Mutating a nanobody against a DUF4440 domain-containing protein

The target is a DUF4440 domain-containing protein from Gammaproteobacteria.

Target sequence: MEIFKELKELEESLWIETTRFDHTYMNNILDPDFFEFGRSGKIYSRSEVLSHEYQEILAKIPLENFKVHNISHSVKQVTYISEVGKEKLRANRNSIWILKRNKWLLKFHQGTPCF

Starting nanobody, numbered sequentially rather than by an antibody scheme: EVQLVESGGGLVQPGGSLRLSCAASGFNFGAYYMSWVRQAPGKGLEWIGVIGLLGSTDYNPSLKSLVTISRDNSKNTLYLQMNSLRAEDTATYYCARGEPYRSSVSLLGLAIWGQGTTVTVSS

Structure prediction before any mutation:
């Protein structure tokens, strides 16, 4: 499958309740050293992200302005704008995906509120 | 129990069309890449294509013009649309579950299979 299509589906799966709150799925997709800068400014560890209780996300799919930036053969950056919840809160998003043993793992995610 | 059940096979005339279905149960269908595979009588397995969680597809280049894979995650169902069928498309058609976090463009990683549905293309 084309890398753009694969990374777009993997990134979007983070915004869909049935995959985001499937512990086995998330445990397999997050790099062992994963961490996140949340849109609130809080830093979340891998274990904190895995332990989040189910909640509705109500994210706009497809992700707006989705781009894949080539850093190396094994490292890609994706960027997009998220829009979530009934209030349609927007943020600039950045994720780093790394290729290990022929699968893409999420290494880092960051959200920054947009004006 | 994880189950995949194919349906929609049968007799069809050359040039005809057919849509196969695969009903999935016992697992989070929306978290898995899904594949179609076929086996003609007396021949080996031939990979048809794969569909990702959100509908992205990849196909065996030799079959690409003849088939379309789709899915409906709300119904836990995978589909194979076949058009312009020929006698050589006579086969047993299987759906198979892939890995939740990567696509497979081959038979590798397809550990869970349905029992298959038979399509016969004949006058």
């Amino acid at each position: 499958m084309e890398i753009f299509k694969e990374l777009k589906e993997l990134e979007e799966s983070l915004w869909i309740e049935t995959t985001r709150f499937d512990h086995t799925y998330m445990n397999n997709i997050l790099d062992p050293d994963f961490f996140e800068f949340g849109r609130s400014g809080k830093i979340y560890s891998r274990s904190e992200v895995l332990s989040h209780e189910y909640q509705e996300i109500l994210a706009k799919i497809p992700l707006e302005n989705f781009k894949v930036h080539n850093i190396s053969h094994s490292v890609k950056q994706v960027t997009y704008i998220s829009e979530v919840g009934k209030e349609k809160l927007r943020a600039n998003r950045n994720s780093i995906w790394i290729l290990k043993r022929n699968k893409w793992l999420l290494k880092f995610h960051q959200g920054t509120p947009c004006f | 129990e994880v189950q995949l059940v194919e349906s929609g096979g049968g007799l069809v005339q050359p040039g005809g069309s057919l849509r196969l279905s695969c009903a999935a149960s016992g697992f989070n269908f929306g978290a898995y890449y899904m594949s179609w595979v076929r086996q003609a009588p007396g021949k080996g397995l031939e990979w048809i294509g794969v569909i990702g969680l959100l509908g992205s597809t990849d196909y065996n280049p030799s079959l690409k013009s003849l088939v379309t894979i789709s899915r409906d995650n709300s119904k836990n169902t995978l589909y194979l649309q076949m058009n312009s069928l020929r006698a050589e498309d006579t086969a047993t058609y299987y759906c198979a579950r892939g890995e939740p976090y990567r696509s497979s463009v081959s038979l590798l990683g397809l550990a869970i299979w349905g029992q298959g549905t038979t399509v016969t293309v004949s006058s």

However plausible they look, all structures and binding effects here are computed, not measured.

Step 1 is Tyr101Asn in the binder's CDR3, where the tyrosine rests against target Asn28 and Lys103. Should the binder carry this mutation, its affinity is predicted to rise sharply. Asn101 hydrogen bonds to the backbone of target Asn28 and Trp104, contacts Ile29 and Lys103, and pairs its own backbone with that of Trp104. The backbone of binder Ser103 also gains a hydrogen bond to target Glu6. A short polar side chain probably lets the loop settle against the target strand and satisfy its exposed backbone groups. This variant becomes the template, the best design so far, on which the next mutation is made and judged.

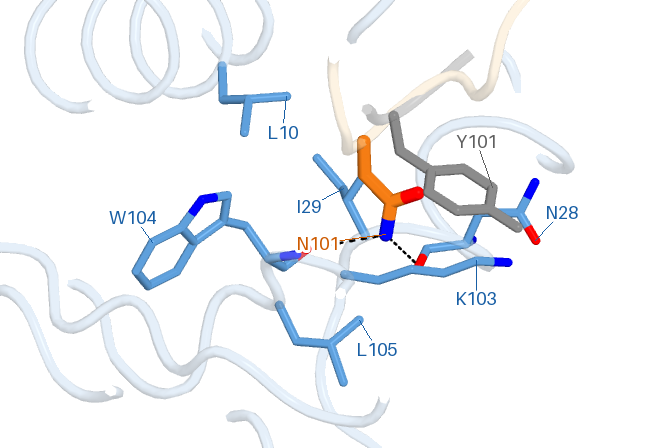
Tyr101Asn, with the old side chain in gray, the new one in orange, and target residues including Asn28, Ile29, Lys103 and Trp104 in blue. In every panel, a dashed line is a polar contact in that particular model; only those that persist from model to model count as bonds in the text.

Step 2, Asn101Phe, replaces the amide that bonds to the backbone of target Asn28 and Trp104. It is likely a major setback for predicted binding. Phe101 touches only target Asn28 and Lys103, as tyrosine did, and binder Ser103 loses its bond to target Glu6. The ring has no polar group to offer and may hold the loop away from the strand.

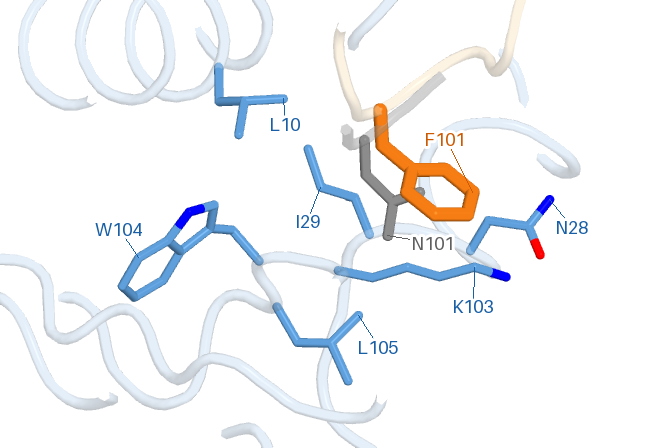
Asn101Phe beside target Asn28, Ile29, Lys103 and Trp104.

Step 3, Asn101Arg, swaps the same backbone-binding asparagine for a long, positive side chain. The computed binding call is a large loss. Arginine still bonds to the backbone of target Asn28 and lies against Asn28, Ile29 and Lys103, but the bonds to Trp104 disappear, as does the one from binder Ser103 to target Glu6. Its charge also sits close to target Lys103, so repulsion may compound a poor fit. Asn101 stays.

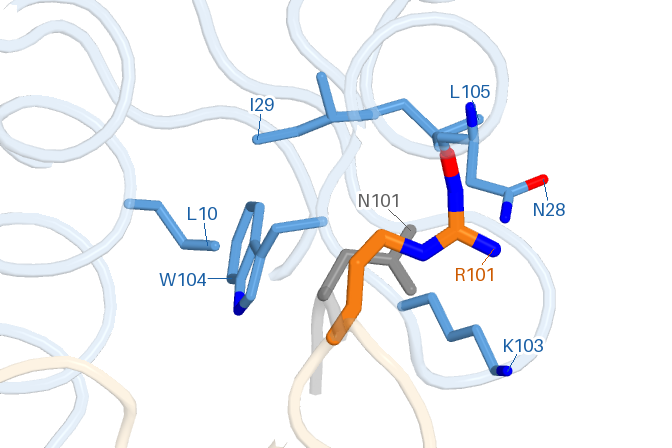
Asn101Arg with target Asn28, Ile29, Lys103 and Trp104.

Step 4 is Gly52Phe in CDR2, where the glycine only grazes target Met1 and Glu9. The binder bearing it is predicted to underperform the template. The ring makes little contact, just brushing Glu9. Binder Tyr33 and Ser56 lose touch with target Met1, while binder Asp58 loses its hydrogen bond there and ends up near the like charge of target Glu2. A rigid aromatic group seems to disturb its neighbors without supplying packing of its own.

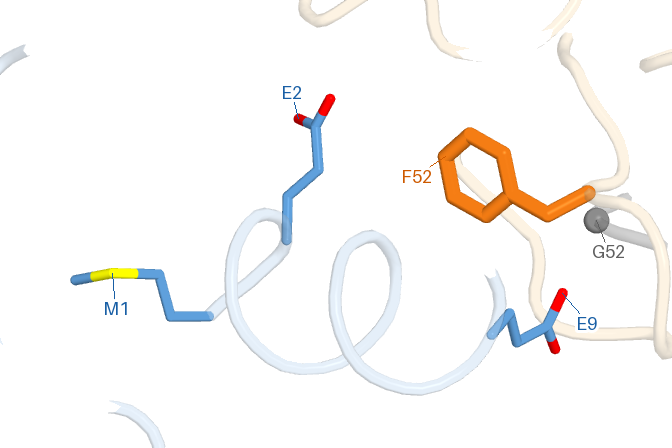
Gly52Phe with target Met1, Glu2 and Glu9.

Step 5, Ala111Asp, changes a CDR3 residue that has no consistent contact with the target. With this mutation, affinity is expected to rise. Asp111 makes no lasting contact either, although binder Ser103 now touches target Asn102 and gives up its bond to Glu6. An indirect effect on loop shape is possible, but the contacts do not explain the gain. Asp111 joins Asn101 in the template.

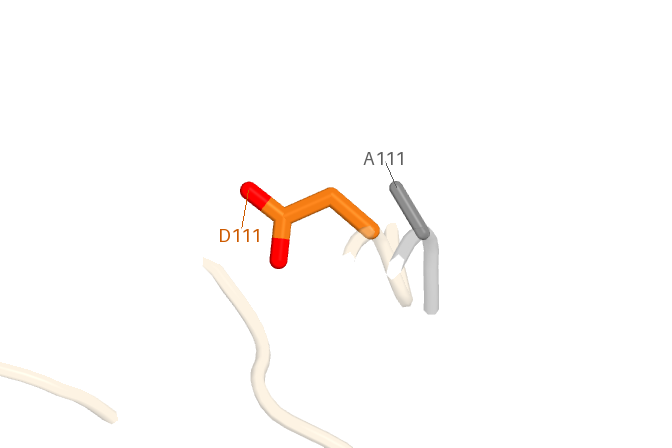
Ala111Asp, with no target residue near enough to be drawn.

Step 6 is Pro100Leu, at a CDR3 proline that leans on target Tyr25. This is likely a severe setback for modelled affinity. Leucine reaches both Tyr25 and Asn28 of the target, and binder Arg102 and Ser103 pick up contacts too. However, binder Glu99 loses the salt bridge it makes to target Lys103 in the template, and binder Asn101 loses its contact with target Leu10 and its hydrogen bond to target Asn28. The larger residue apparently rearranges the loop, trading valuable interactions for weaker ones.

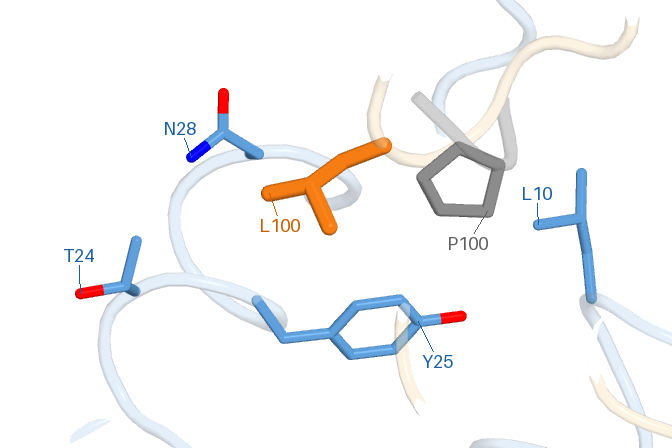
Pro100Leu with target Leu10, Thr24, Tyr25 and Asn28.

Step 7, Asp58Leu, alters a CDR2 aspartate that lies against target Met1 and hydrogen bonds to its backbone. The predicted result for binding is a heavy loss. The variant cannot be placed reliably on the target, so its contacts are unknown. Leucine is broadly similar in shape but cannot accept a hydrogen bond, which suggests that the carboxylate matters.

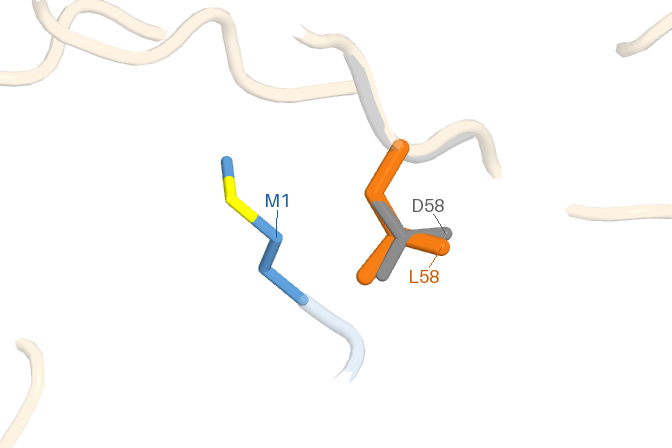
Asp58Leu overlaid on the template's pose, next to target Met1.

Step 8, Asp58Tyr, replaces that same partner of target Met1 with an aromatic ring carrying a hydroxyl. The binder bearing it is predicted to fall far short of the template. Again, no trustworthy binding arrangement emerges. Taken together, the two substitutions suggest that the target's N-terminus prefers a compact, negatively charged acceptor, and Asp58 is retained.

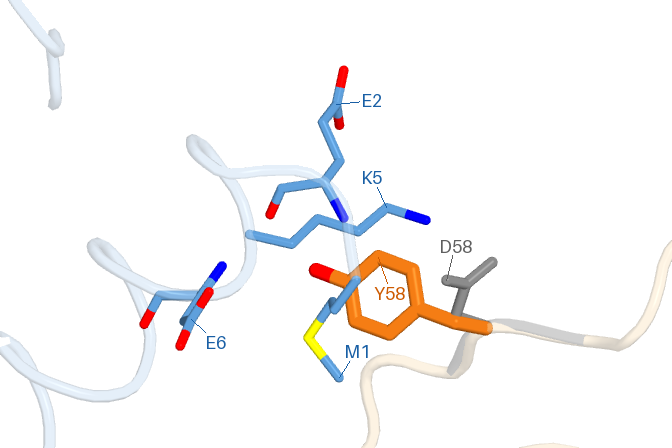
Asp58Tyr overlaid on the template's pose, with target Met1, Glu2, Lys5 and Glu6.

Step 9 is Gly55Ser, at a CDR2 glycine whose backbone hydrogen bonds to target Glu9. Should the binder carry serine here, its predicted affinity will hold about steady. Ser55 makes the same bond and adds nothing else. Since the interaction belongs to the main chain, a small side chain presumably makes little difference. The template keeps glycine.

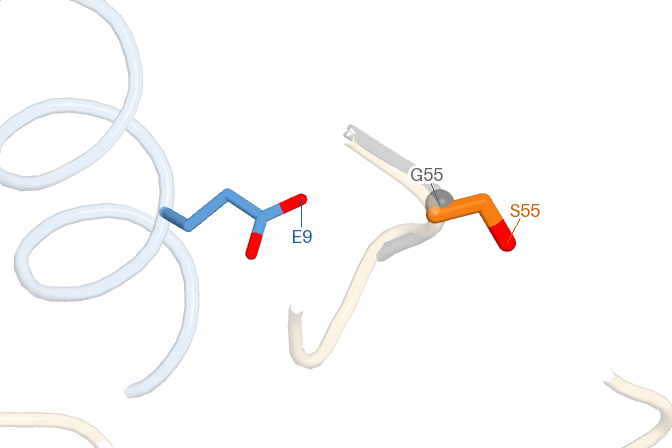
Gly55Ser next to target Glu9.

Step 10, Gly30Lys, is in CDR1, where the glycine has only marginal contact with target Thr19. The mutation is likely a setback for computed binding. Lysine lies against target Thr18, and the backbone of binder Thr57 gains a hydrogen bond to target Lys5. These added contacts do not account for the decline, though the loop may depend on glycine's conformational freedom.

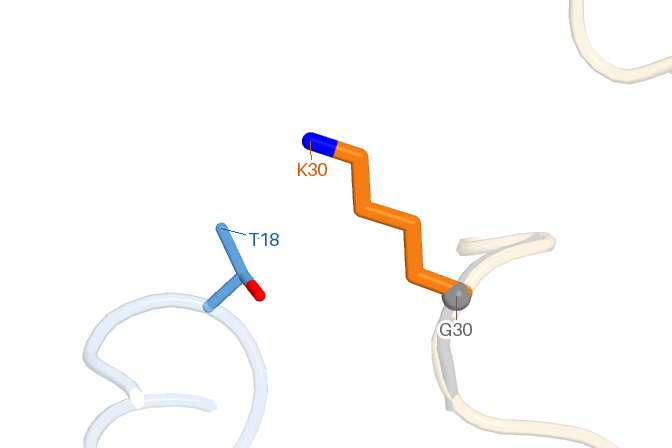
Gly30Lys next to target Thr18.

Step 11 is Thr57Phe, at a CDR2 threonine that just skims target Lys5. The modelled binding call is essentially no change. Despite its size, phenylalanine only brushes target Met1 and Lys5. The position probably lies too near the rim of the interface to bury a ring, and threonine stays.

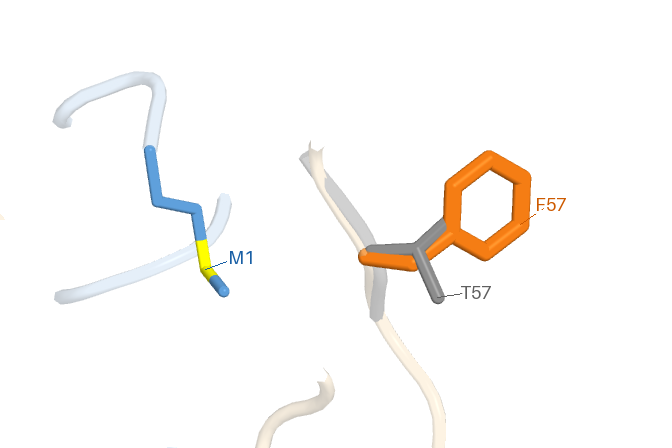
Thr57Phe next to target Met1.

Step 12, Gly52Leu, returns to the CDR2 glycine in faint contact with target Met1 and Glu9. The binder bearing it is predicted to outperform the template. Leu52 nestles against target Met1, Glu6 and Glu9. In exchange, binder Tyr33 and Ser56 stop packing against Met1, and Ser56 also stops packing against Glu9. A branched aliphatic chain seems to fill a space that glycine leaves empty and phenylalanine fits poorly, lying along the methionine and the nonpolar stems of the glutamates. Leu52 is carried forward with Asn101 and Asp111.

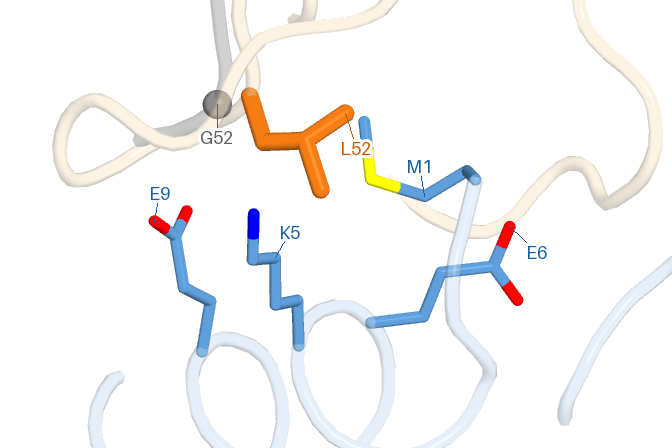
Gly52Leu with target Met1, Lys5, Glu6 and Glu9.

Step 13, Pro100Gly, removes the CDR3 ring that rests on target Tyr25. With glycine in its place, affinity is expected to stay about level. Gly100 has only glancing contact with target Leu10 and Tyr25. Set beside the leucine result, this suggests that avoiding bulk here matters more than proline's packing or rigidity. The template keeps proline.

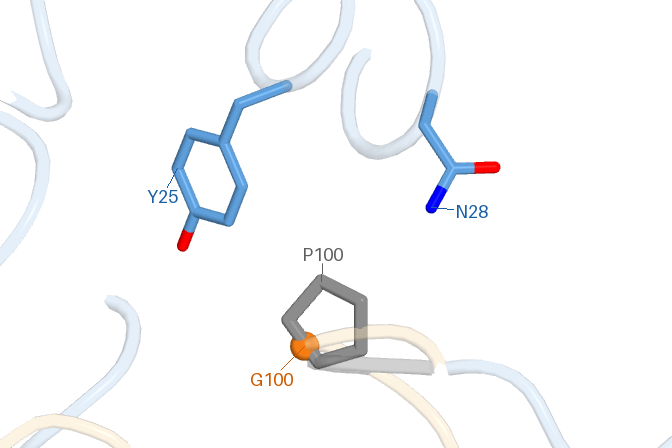
Pro100Gly with target Tyr25 and Asn28.

Step 14, Leu52Gln, puts a polar amide where leucine meets target Met1, Glu6 and Glu9. It is likely a large setback for predicted affinity. Glutamine keeps only the contact with Glu6. It probably pays a price for shedding water without forming a hydrogen bond to the target in return, so this site appears to need nonpolar character as well as a suitable size.

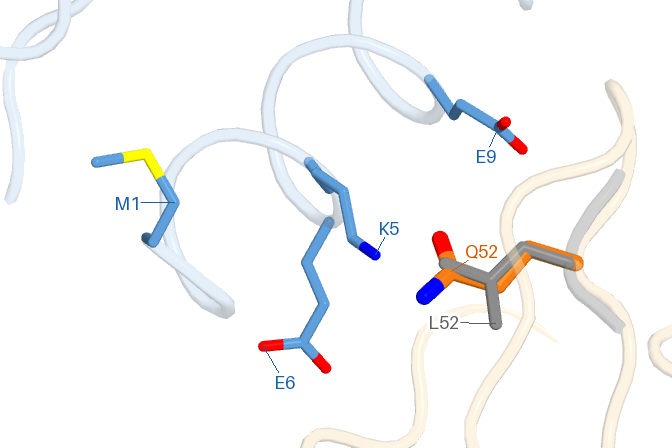
Leu52Gln with target Met1, Lys5, Glu6 and Glu9.

Step 15 makes Asn101Phe on the current template, where the asparagine touches target Leu10, Ile29 and Lys103 and hydrogen bonds to target Asn28 and the Trp104 backbone. The computed call for binding is a steep loss. Phenylalanine contacts target Leu10, Tyr25, Asn28 and Ile29, and this time preserves the main-chain pairing with Trp104. The side-chain hydrogen bonds and the Lys103 contact are gone, however, and hydrophobic packing apparently cannot make up for them.

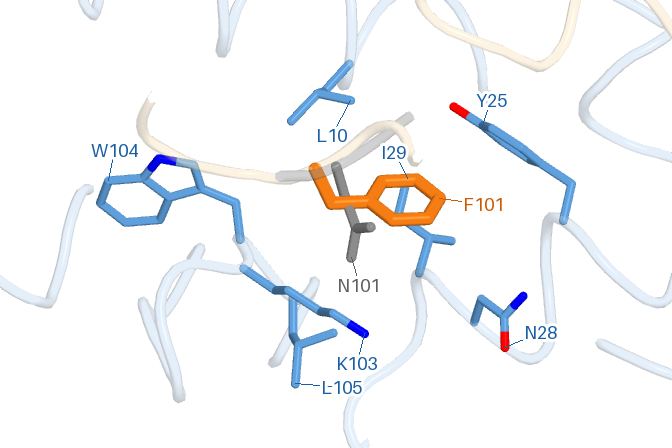
Asn101Phe with target Leu10, Tyr25, Asn28, Ile29, Lys103 and Trp104.

Step 16 is Tyr33Ile in CDR1, where the tyrosine now only just reaches target Leu10. The binder bearing it is predicted to perform much like the template. Isoleucine has no persistent contact with the target, and there was probably little to lose, since Tyr33 left target Met1 when Leu52 arrived. The mutation is not kept.

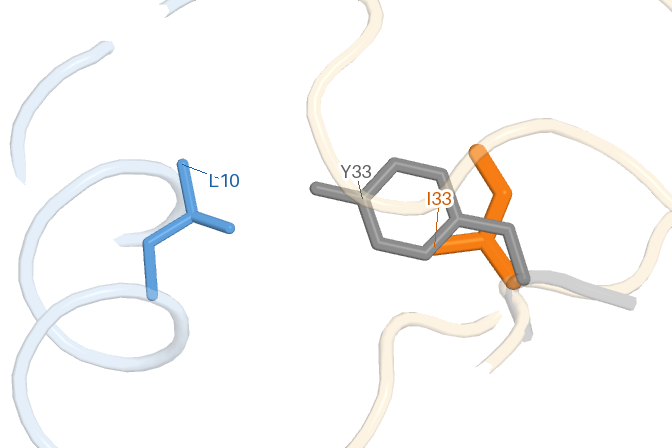
Tyr33Ile near target Leu10.

The best design overall is Gly52Leu/Tyr101Asn/Ala111Asp. It is predicted to bind far better than the starting nanobody, and its interface is modelled with confidence.

Final sequence: EVQLVESGGGLVQPGGSLRLSCAASGFNFGAYYMSWVRQAPGKGLEWIGVILLLGSTDYNPSLKSLVTISRDNSKNTLYLQMNSLRAEDTATYYCARGEPNRSSVSLLGLDIWGQGTTVTVSS

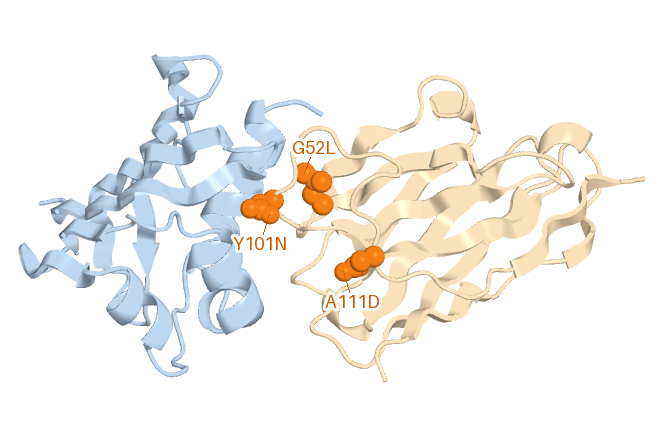
The whole final complex, with the target in pale blue, the binder in pale orange, and the Gly52Leu/Tyr101Asn/Ala111Asp side chains as orange spheres.

For this target, the predictions favor a CDR3 that engages the backbone around target Asn102 to Trp104. Binder position 101 does best with a short amide that can bond to target Asn28 and Trp104. Around it, binder Ser103 pairs with the backbone of target Asn102, and binder Glu99 forms a salt bridge with target Lys103. Binder position 100 should stay small, as proline or glycine, and aspartate is preferred to alanine at 111 for reasons that remain unclear.

In CDR2, they favor a medium-sized aliphatic residue at 52 and aspartate at 58, both meeting target Met1. The backbone of binder residues 53 to 56 surrounds target Glu9 with hydrogen bonds, while binder Leu54 covers target Glu12 and Ile16. Binder Ala31 and Leu53 rest on target Tyr25, and binder Asn28 bonds to target Thr18 and Asp22, though no mutation tests these side chains.

The predictions argue against giving the binder an aromatic residue or arginine at 101, leucine at 100, phenylalanine or glutamine at 52, leucine or tyrosine at 58, or lysine at 30. The substitutions tried at 33, 55 and 57 are tolerated but bring no clear benefit. Added packing is favored where it fits the available space and leaves the key hydrogen bonds intact.